# Tuning a minibinder against YciE, one side chain at a time

The starting design is a 75-residue minibinder that lays two helices against a helical face of YciE, a ferritin-like metal-binding protein from Haloferacales.

Target sequence: MSDTPVTDLRDAIDRMETAYEFLISFAGQGVGREGVQSSTDQIREFVTDFEEGLEAGYAAAAAVPEVHEDLDTEAYEEFIQRLEPEVEEARNALRLLGEQDRITSQQVDNMNGMSVFQSVVMKFFFLDELTDHLERSADGGSGGAVEDV

Starting binder sequence: RKARRELFKAYLGYHQQKKALLEEYKAAGETAEARKELEKNIAEVAKKFRKEADVILEKIEEEDEEEAAEEEENQ

Modelled complex:
Amino acid sequence: MSDTPVTDLRDAIDRMETAYEFLISFAGQGVGREGVQSSTDQIREFVTDFEEGLEAGYAAAAAVPEVHEDLDTEAYEEFIQRLEPEVEEARNALRLLGEQDRITSQQVDNMNGMSVFQSVVMKFFFLDELTDHLERSADGGSGGAVEDV
Amino acid sequence: RKARRELFKAYLGYHQQKKALLEEYKAAGETAEARKELEKNIAEVAKKFRKEADVILEKIEEEDEEEAAEEEENQ
Repeated sequence: MSDTPVTDLRDAIDRMETAYEFLISFAGQGVGREGVQSSTDQIREFVTDFEEGLEAGYAAAAAVPEVHEDLDTEAYEEFIQRLEPEVEEARNALRLLGEQDRITSQQVDNMNGMSVFQSVVMKFFFLDELTDHLERSADGGSGGAVEDV
Repeated sequence: RKARRELFKAYLGYHQQKKALLEEYKAAGETAEARKELEKNIAEVAKKFRKEADVILEKIEEEDEEEAAEEEENQ
């Protein structure tokens, strides 16, 4: 069990972002880093990385209030409760894609266009920004200095 | 890190534009003429996204190089 859920959340988001970059490139549109090639095995690996990143990201996000009481609020809890079924729907889509014998660029493009995928990823971006200042110190409390003069 | 989020948001916009064009095609009765117009407009939207994505991918490469250099310093 991690003592640093904000660090874990950031790590999970980094995994998602790295995987998503390559999935967007594979989706065909002429997008991709010069000199980088994607194989079926690489695409399946990134699909797995994204799926695992979603799982780890949700678990980390759910654990944040246990360490950072400022976020132990009804609004945060409701946000996490609404996030859970979306994460599971996105994870199931990735599992179905990864079970295919052949993963095509059209399949990846269609998956990337699913509204649940876009919603989940944007919600993780929101959570990352919300928690950006907490990584420095769990004991520090506030995110900023108080100025009197 | 910020650049990968820019790429995701640009891709979001690309998908929204394709959806709107498909709806226009369906509303036009899916004729051969409407299909040609759809194909033309999708190609233009894809071209715009590719140009935008190329710029963002350069930023991603720069960010990755900076992170790699920082890891080397910490070892």

The binder's first helix supplies most of the interface. Its Phe8 sits among the target's Tyr20, Val121, Met122 and Phe125, while basic side chains on either side reach acidic target residues. The second helix lies along the target from Glu21 to Arg33.

All structures and binding effects here are computed, and none has been checked by experiment. Each variant is compared with its parent, the best design up to that point.

## R1D

What happens when the binder's first residue switches from positive to negative? R1D is expected to hurt. In the parent, this loop arginine forms salt bridges with the target's Asp14 and Asp128, despite lying against the target's Arg10. The variant has no reliable bound position, plausibly because aspartate turns those attractions into repulsions. Arg1 stays.

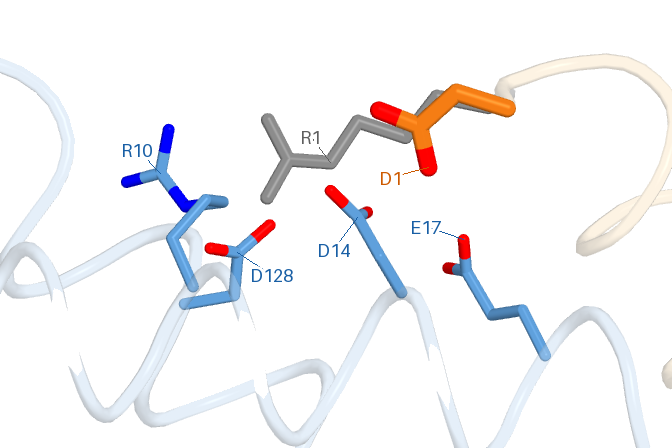
R1D near target Arg10, Asp14, Glu17 and Asp128, with the old side chain in gray, the new one in orange and target residues in blue. Here and below, any dashes link polar atoms that lie close in one sampled model; some don't hold up in repeat predictions, and the text doesn't count them.

## I60K

How does lysine fare at position 60 of the second helix? With I60K, the modelled interface deteriorates. Ile60 rests against the target's Glu21, and although lysine could in principle pair with that acid, the variant cannot be placed with confidence. A compact nonpolar side chain may suit this spot better.

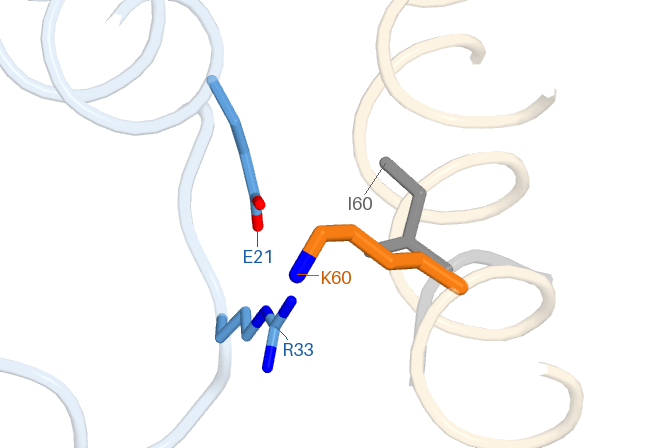
I60K, overlaid on the parent's pose, beside target Glu21 and Arg33.

## Y11I

What does isoleucine do in place of the first helix's Tyr11? Y11I is expected to hurt. The tyrosine touches the target's Ile24 and Asn112 and hydrogen-bonds to its Asp109. An isoleucine side chain cannot make that bond, but the variant's docking is too uncertain to show whether this is the cause.

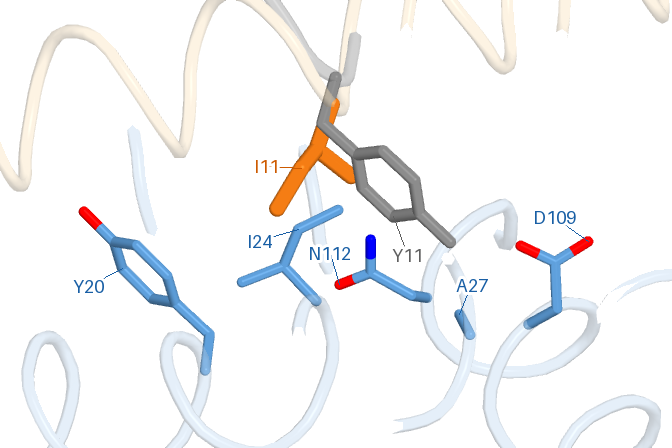
Y11I with target Tyr20, Ile24, Ala27, Asp109 and Asn112.

## F49L

What if the ring at binder position 49 becomes a leucine? The modelled interface deteriorates with F49L. Phe49 reaches from the second helix to the target's Ile24 and Val31, whereas the variant finds no dependable binding arrangement. Leucine is also hydrophobic, so the ring's size or shape probably matters on this nonpolar patch.

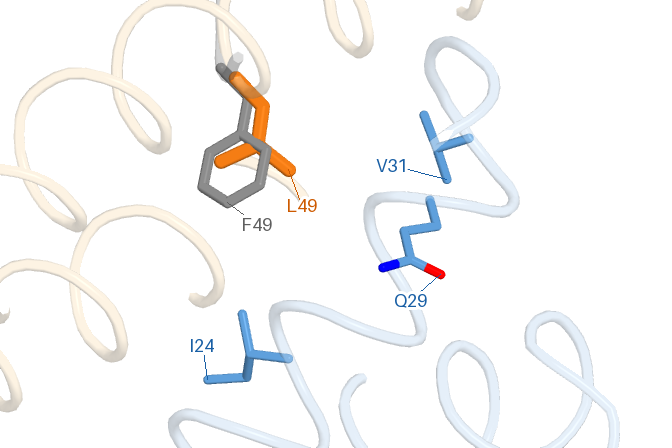
F49L beside target Ile24, Gln29 and Val31.

## L57Q

How does the second helix take a polar residue at position 57? L57Q leaves the modelled interface about the same. Leu57 lies against the target's Glu21 and Gly32, while glutamine only grazes Glu21. The leucine's packing seems to contribute little, and the parent is kept.

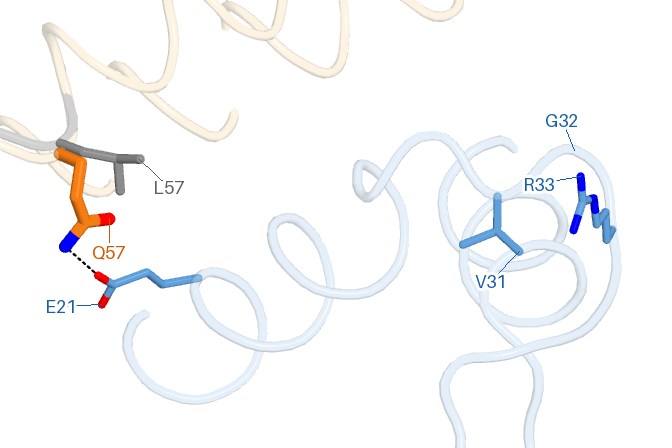
L57Q with target Glu21, Val31, Gly32 and Arg33.

## E61D

What comes of shortening the acid at binder position 61? E61D is expected to make little difference. Glu61, on the second helix, has no lasting contact with the target, while aspartate forms a salt bridge with the target's Arg33. Ion pairs exposed to water often yield little net energy, which may apply here. The change is not carried forward.

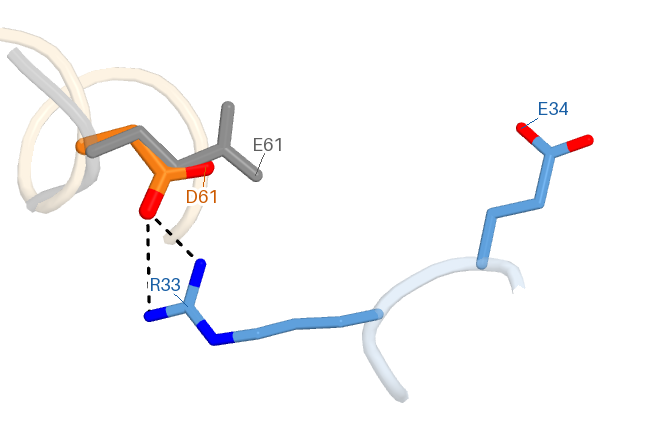
E61D near target Arg33 and Glu34.

## R5I

What happens when the first helix's Arg5 becomes isoleucine? With R5I, the modelled interface deteriorates sharply. Arginine does double duty on the target, pairing its charge with Glu17 and Asp128 while lying against Phe125. Isoleucine has neither the charge nor the reach, a likely reason the variant has no convincing bound pose.

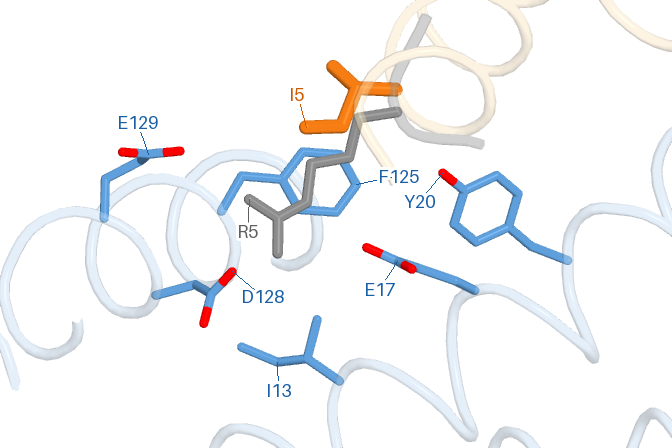
R5I among target Ile13, Glu17, Tyr20, Phe125, Asp128 and Glu129.

## Y11D

How does aspartate fare at binder position 11? Y11D is expected to help a great deal. Asp11 still touches the target's Ile24, but gives up the tyrosine's contact with Asn112 and hydrogen bond to Asp109. It even brings a negative charge close to that target acid, so its own contacts do not explain the gain.

The neighbours offer a clue. Binder Tyr14 now hydrogen-bonds to target Asp109, while binder His15 loses its bond to that residue and settles against target Asn112. Binder Arg50 gains a hydrogen bond to the backbone of target Ile24. A short polar residue may permit this rearrangement, though smaller size alone is unlikely to suffice, given the isoleucine result. The Y11D variant becomes the parent.

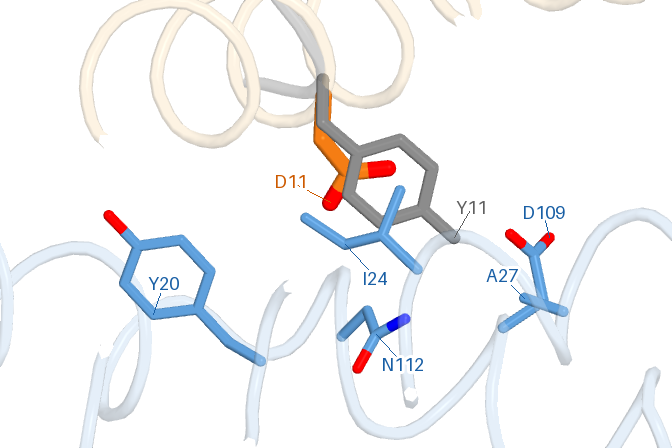
Y11D with target Tyr20, Ile24, Ala27, Asp109 and Asn112.

## L57F

What does an aromatic ring do at binder position 57? The modelled interface improves with L57F. In the current parent, leucine touches only the target's Glu21, and phenylalanine extends that contact to Ser25. The broader packing appears to outweigh the loss of a salt bridge between binder Arg50 and target Asp109. This also fits the neutral glutamine result: leucine may offer little to lose, while a larger residue has surface to gain. The parent now carries Y11D+L57F.

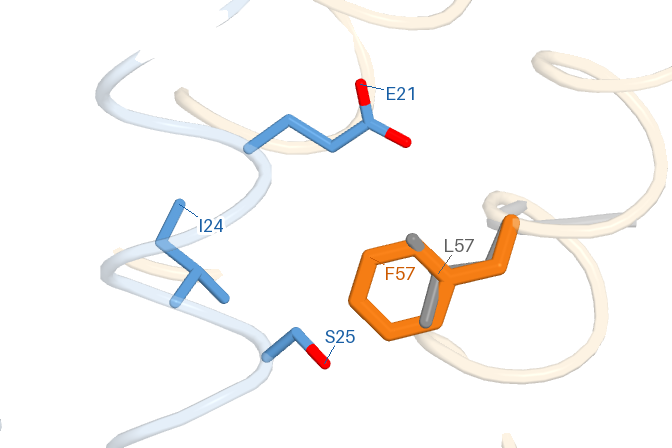
L57F beside target Glu21, Ile24 and Ser25.

## K9V

What if the first helix's Lys9 becomes valine? K9V is expected to have little effect. Lysine leans on the target's Met122, and the shorter valine makes no consistent contact. That interaction seems dispensable, perhaps because the binder's Phe8 and Leu12 also cover Met122. The parent stays as it is.

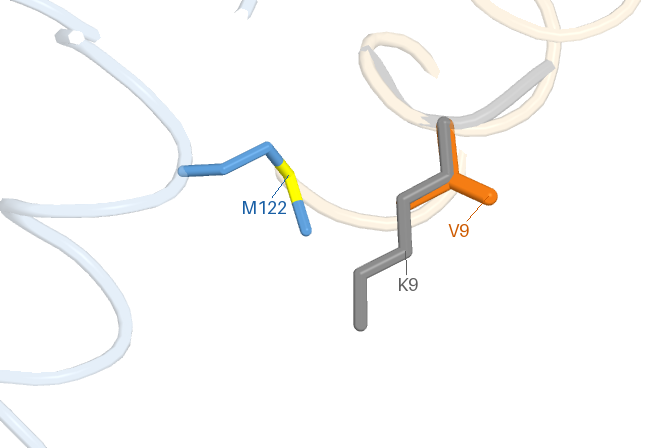
K9V next to target Met122.

## H15L

How does leucine compare with histidine at position 15 of the first helix? H15L is expected to hurt badly. His15 fits against the target's Asp109, Asn112 and Gly113, and leucine keeps Asn112 and Gly113 but loses Asp109. Binder Tyr14 also loses its hydrogen bond to that acid, and binder Phe8 parts from target Phe117.

Binder Phe57 picks up the target's Val31 and Gly32, while binder Arg4 comes close to the like-charged target Arg33. Such scattered differences suggest that the binder shifts, and that the polar histidine ring helps seat it near Asp109.

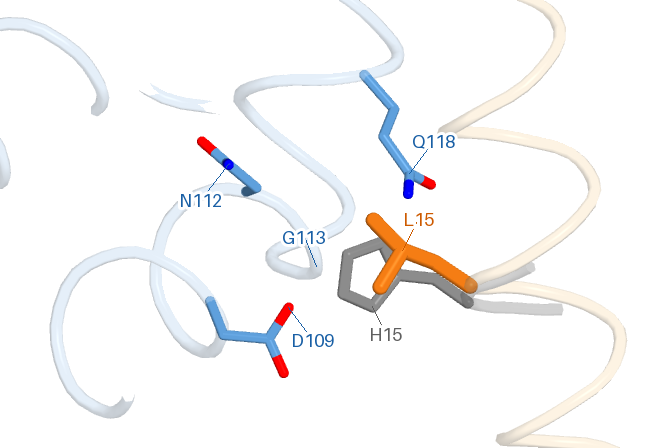
H15L with target Asp109, Asn112, Gly113 and Gln118.

## L12P

What does proline do at binder position 12? The modelled interface deteriorates severely with L12P. Leu12 nestles against the target's Gln118 and Met122, and no trustworthy pose emerges for the variant. Proline lacks the backbone NH needed for helical hydrogen bonding, so it probably distorts the first helix as well as removing the leucine's packing.

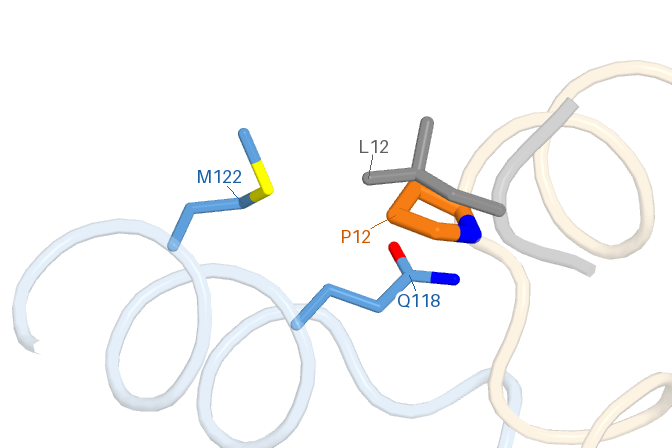
L12P, overlaid on the parent's pose, beside target Gln118 and Met122.

## R5W

How does tryptophan fare at binder position 5? R5W is expected to hurt. The ring keeps contact with the target's Phe125 but cannot reproduce arginine's salt bridges to Glu17 and Asp128. Binder Arg1 pairs with Glu17 instead, while binder Phe8 and Lys9 lose touch with target Phe117 and Met122, respectively. Together with the isoleucine result, this suggests that nonpolar bulk cannot replace the charge at this position.

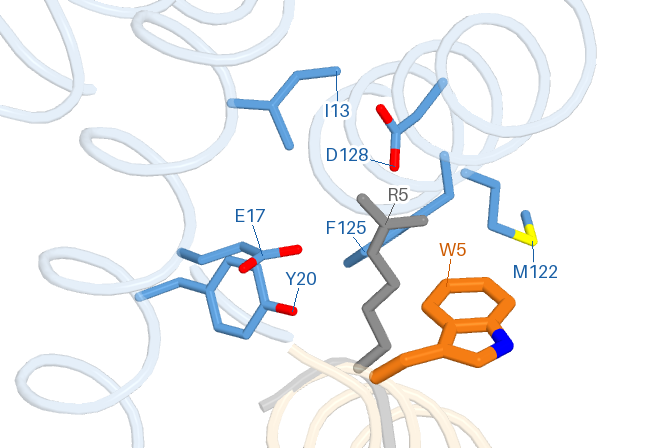
R5W among target Ile13, Glu17, Tyr20, Met122, Phe125 and Asp128.

## K19Q

What happens when a neutral amide replaces the first helix's Lys19? With K19Q, the modelled interface is essentially unchanged. Lysine donates a hydrogen bond to the backbone of the target's Gly113, whereas glutamine holds no stable contact. The bond seems to be worth little, possibly because water can take its place. Lys19 is retained.

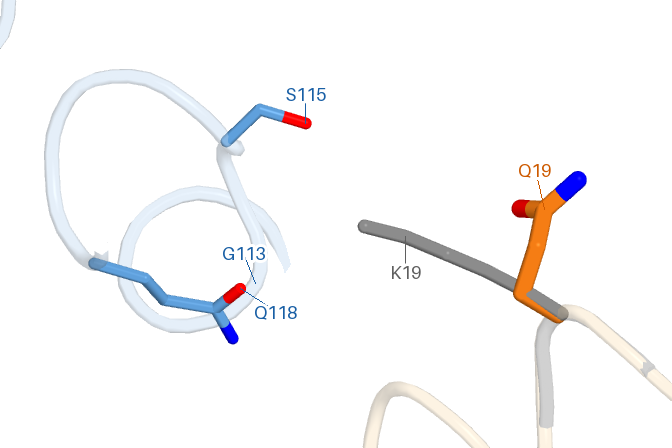
K19Q near target Gly113, Ser115 and Gln118.

## R4K

What comes of trading one basic residue for another at position 4 of the first helix? R4K is expected to be about neutral. Like arginine, lysine rests on the target's Glu17 and pairs with its Glu21, and the binder backbone still hydrogen-bonds to target Tyr20. An added hydrogen bond to target Thr18 brings no clear benefit. Either positive side chain appears to serve, and the parent keeps Arg4.

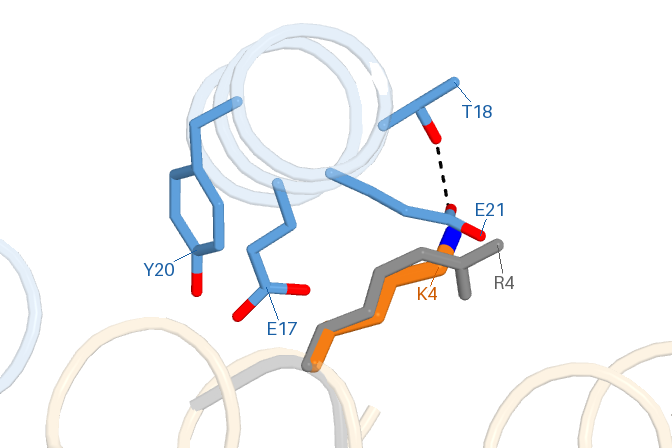
R4K with target Glu17, Thr18, Tyr20 and Glu21.

## K19I

How does a branched, nonpolar residue fare at binder position 19? The modelled interface holds about steady with K19I. Isoleucine, like glutamine, drops the hydrogen bond to the target's Gly113 backbone and finds no regular partner. Similar results from such different side chains suggest a tolerant position. The change is not adopted.

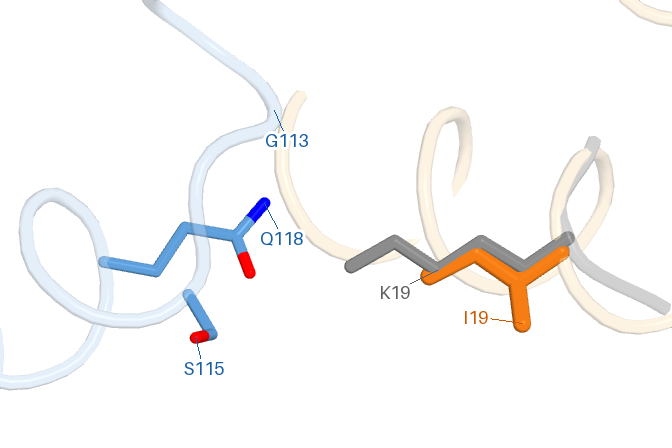
K19I near target Gly113, Ser115 and Gln118.

## R50F

What if the second helix's Arg50 becomes phenylalanine? R50F is expected to hurt. Arginine hydrogen-bonds to the backbone of the target's Ile24 and touches Gly28. The ring spreads across the target's Ile24, Ala27, Gly28 and Val31 but cannot make that bond.

Meanwhile, the binder's Arg5, Phe8 and Lys9 lose packing against target Asp128, Phe117 and Met122, respectively. The extra local contact may come at the expense of the first helix's fit, and Arg50 stays.

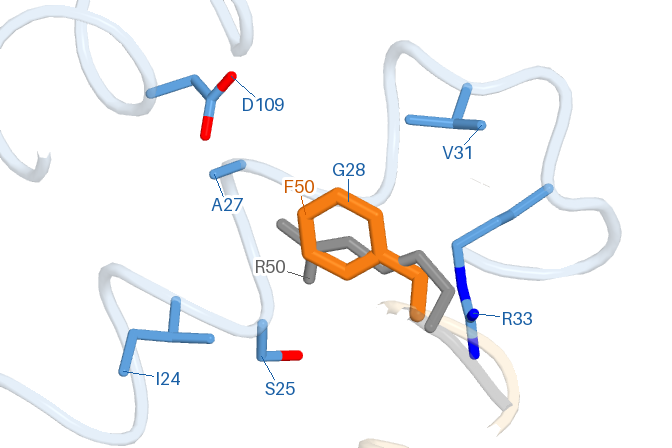
R50F with target Ile24, Ser25, Ala27, Gly28, Val31, Arg33 and Asp109.

## The resulting design: Y11D+L57F

The best design of the series carries Y11D+L57F. It is predicted to bind far better than the starting design, and its interface is modelled with confidence.

Final binder sequence: RKARRELFKADLGYHQQKKALLEEYKAAGETAEARKELEKNIAEVAKKFRKEADVIFEKIEEEDEEEAAEEEENQ

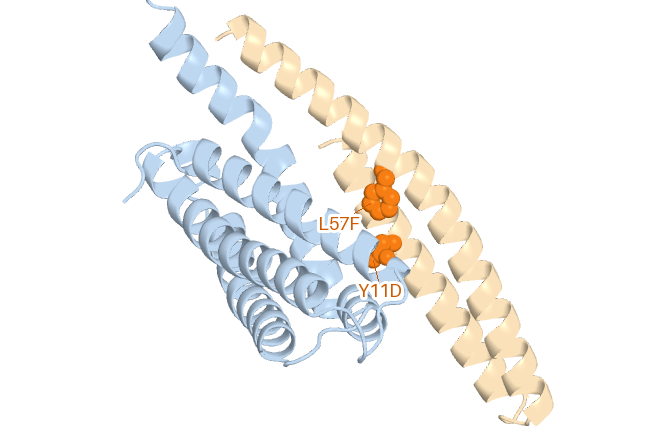
The whole final complex, with the target in pale blue, the binder in pale orange and the Y11D and L57F side chains as orange spheres.

## What this target wants from a binder

The predictions favor a first helix with a nonpolar centre and polar flanks. Binder Phe8 and Leu12 cover the target surface around Gln118 and Met122, although Phe8 is never varied and its role is inferred from contacts. On one side, binder Arg1, Arg5 and a basic residue at position 4 meet the target's Asp14, Glu17, Glu21 and Asp128. On the other, the binder's Tyr14, His15 and Lys18 gather around target Asp109, with aspartate preferred over tyrosine or isoleucine at binder position 11.

On the second helix, the models favor phenylalanine at positions 49 and 57, isoleucine at 60, and an arginine at 50 that can bond to the target's backbone. Binder positions 9, 19 and 61 tolerate the changes tried.

The predictions argue against an acid at binder position 1, proline within the first helix, leucine at 49, lysine at 60, and hydrophobic replacements for Arg5, His15 or Arg50. An added contact is not enough to make a change favorable, so each one is best judged by how the whole binder sits afterwards.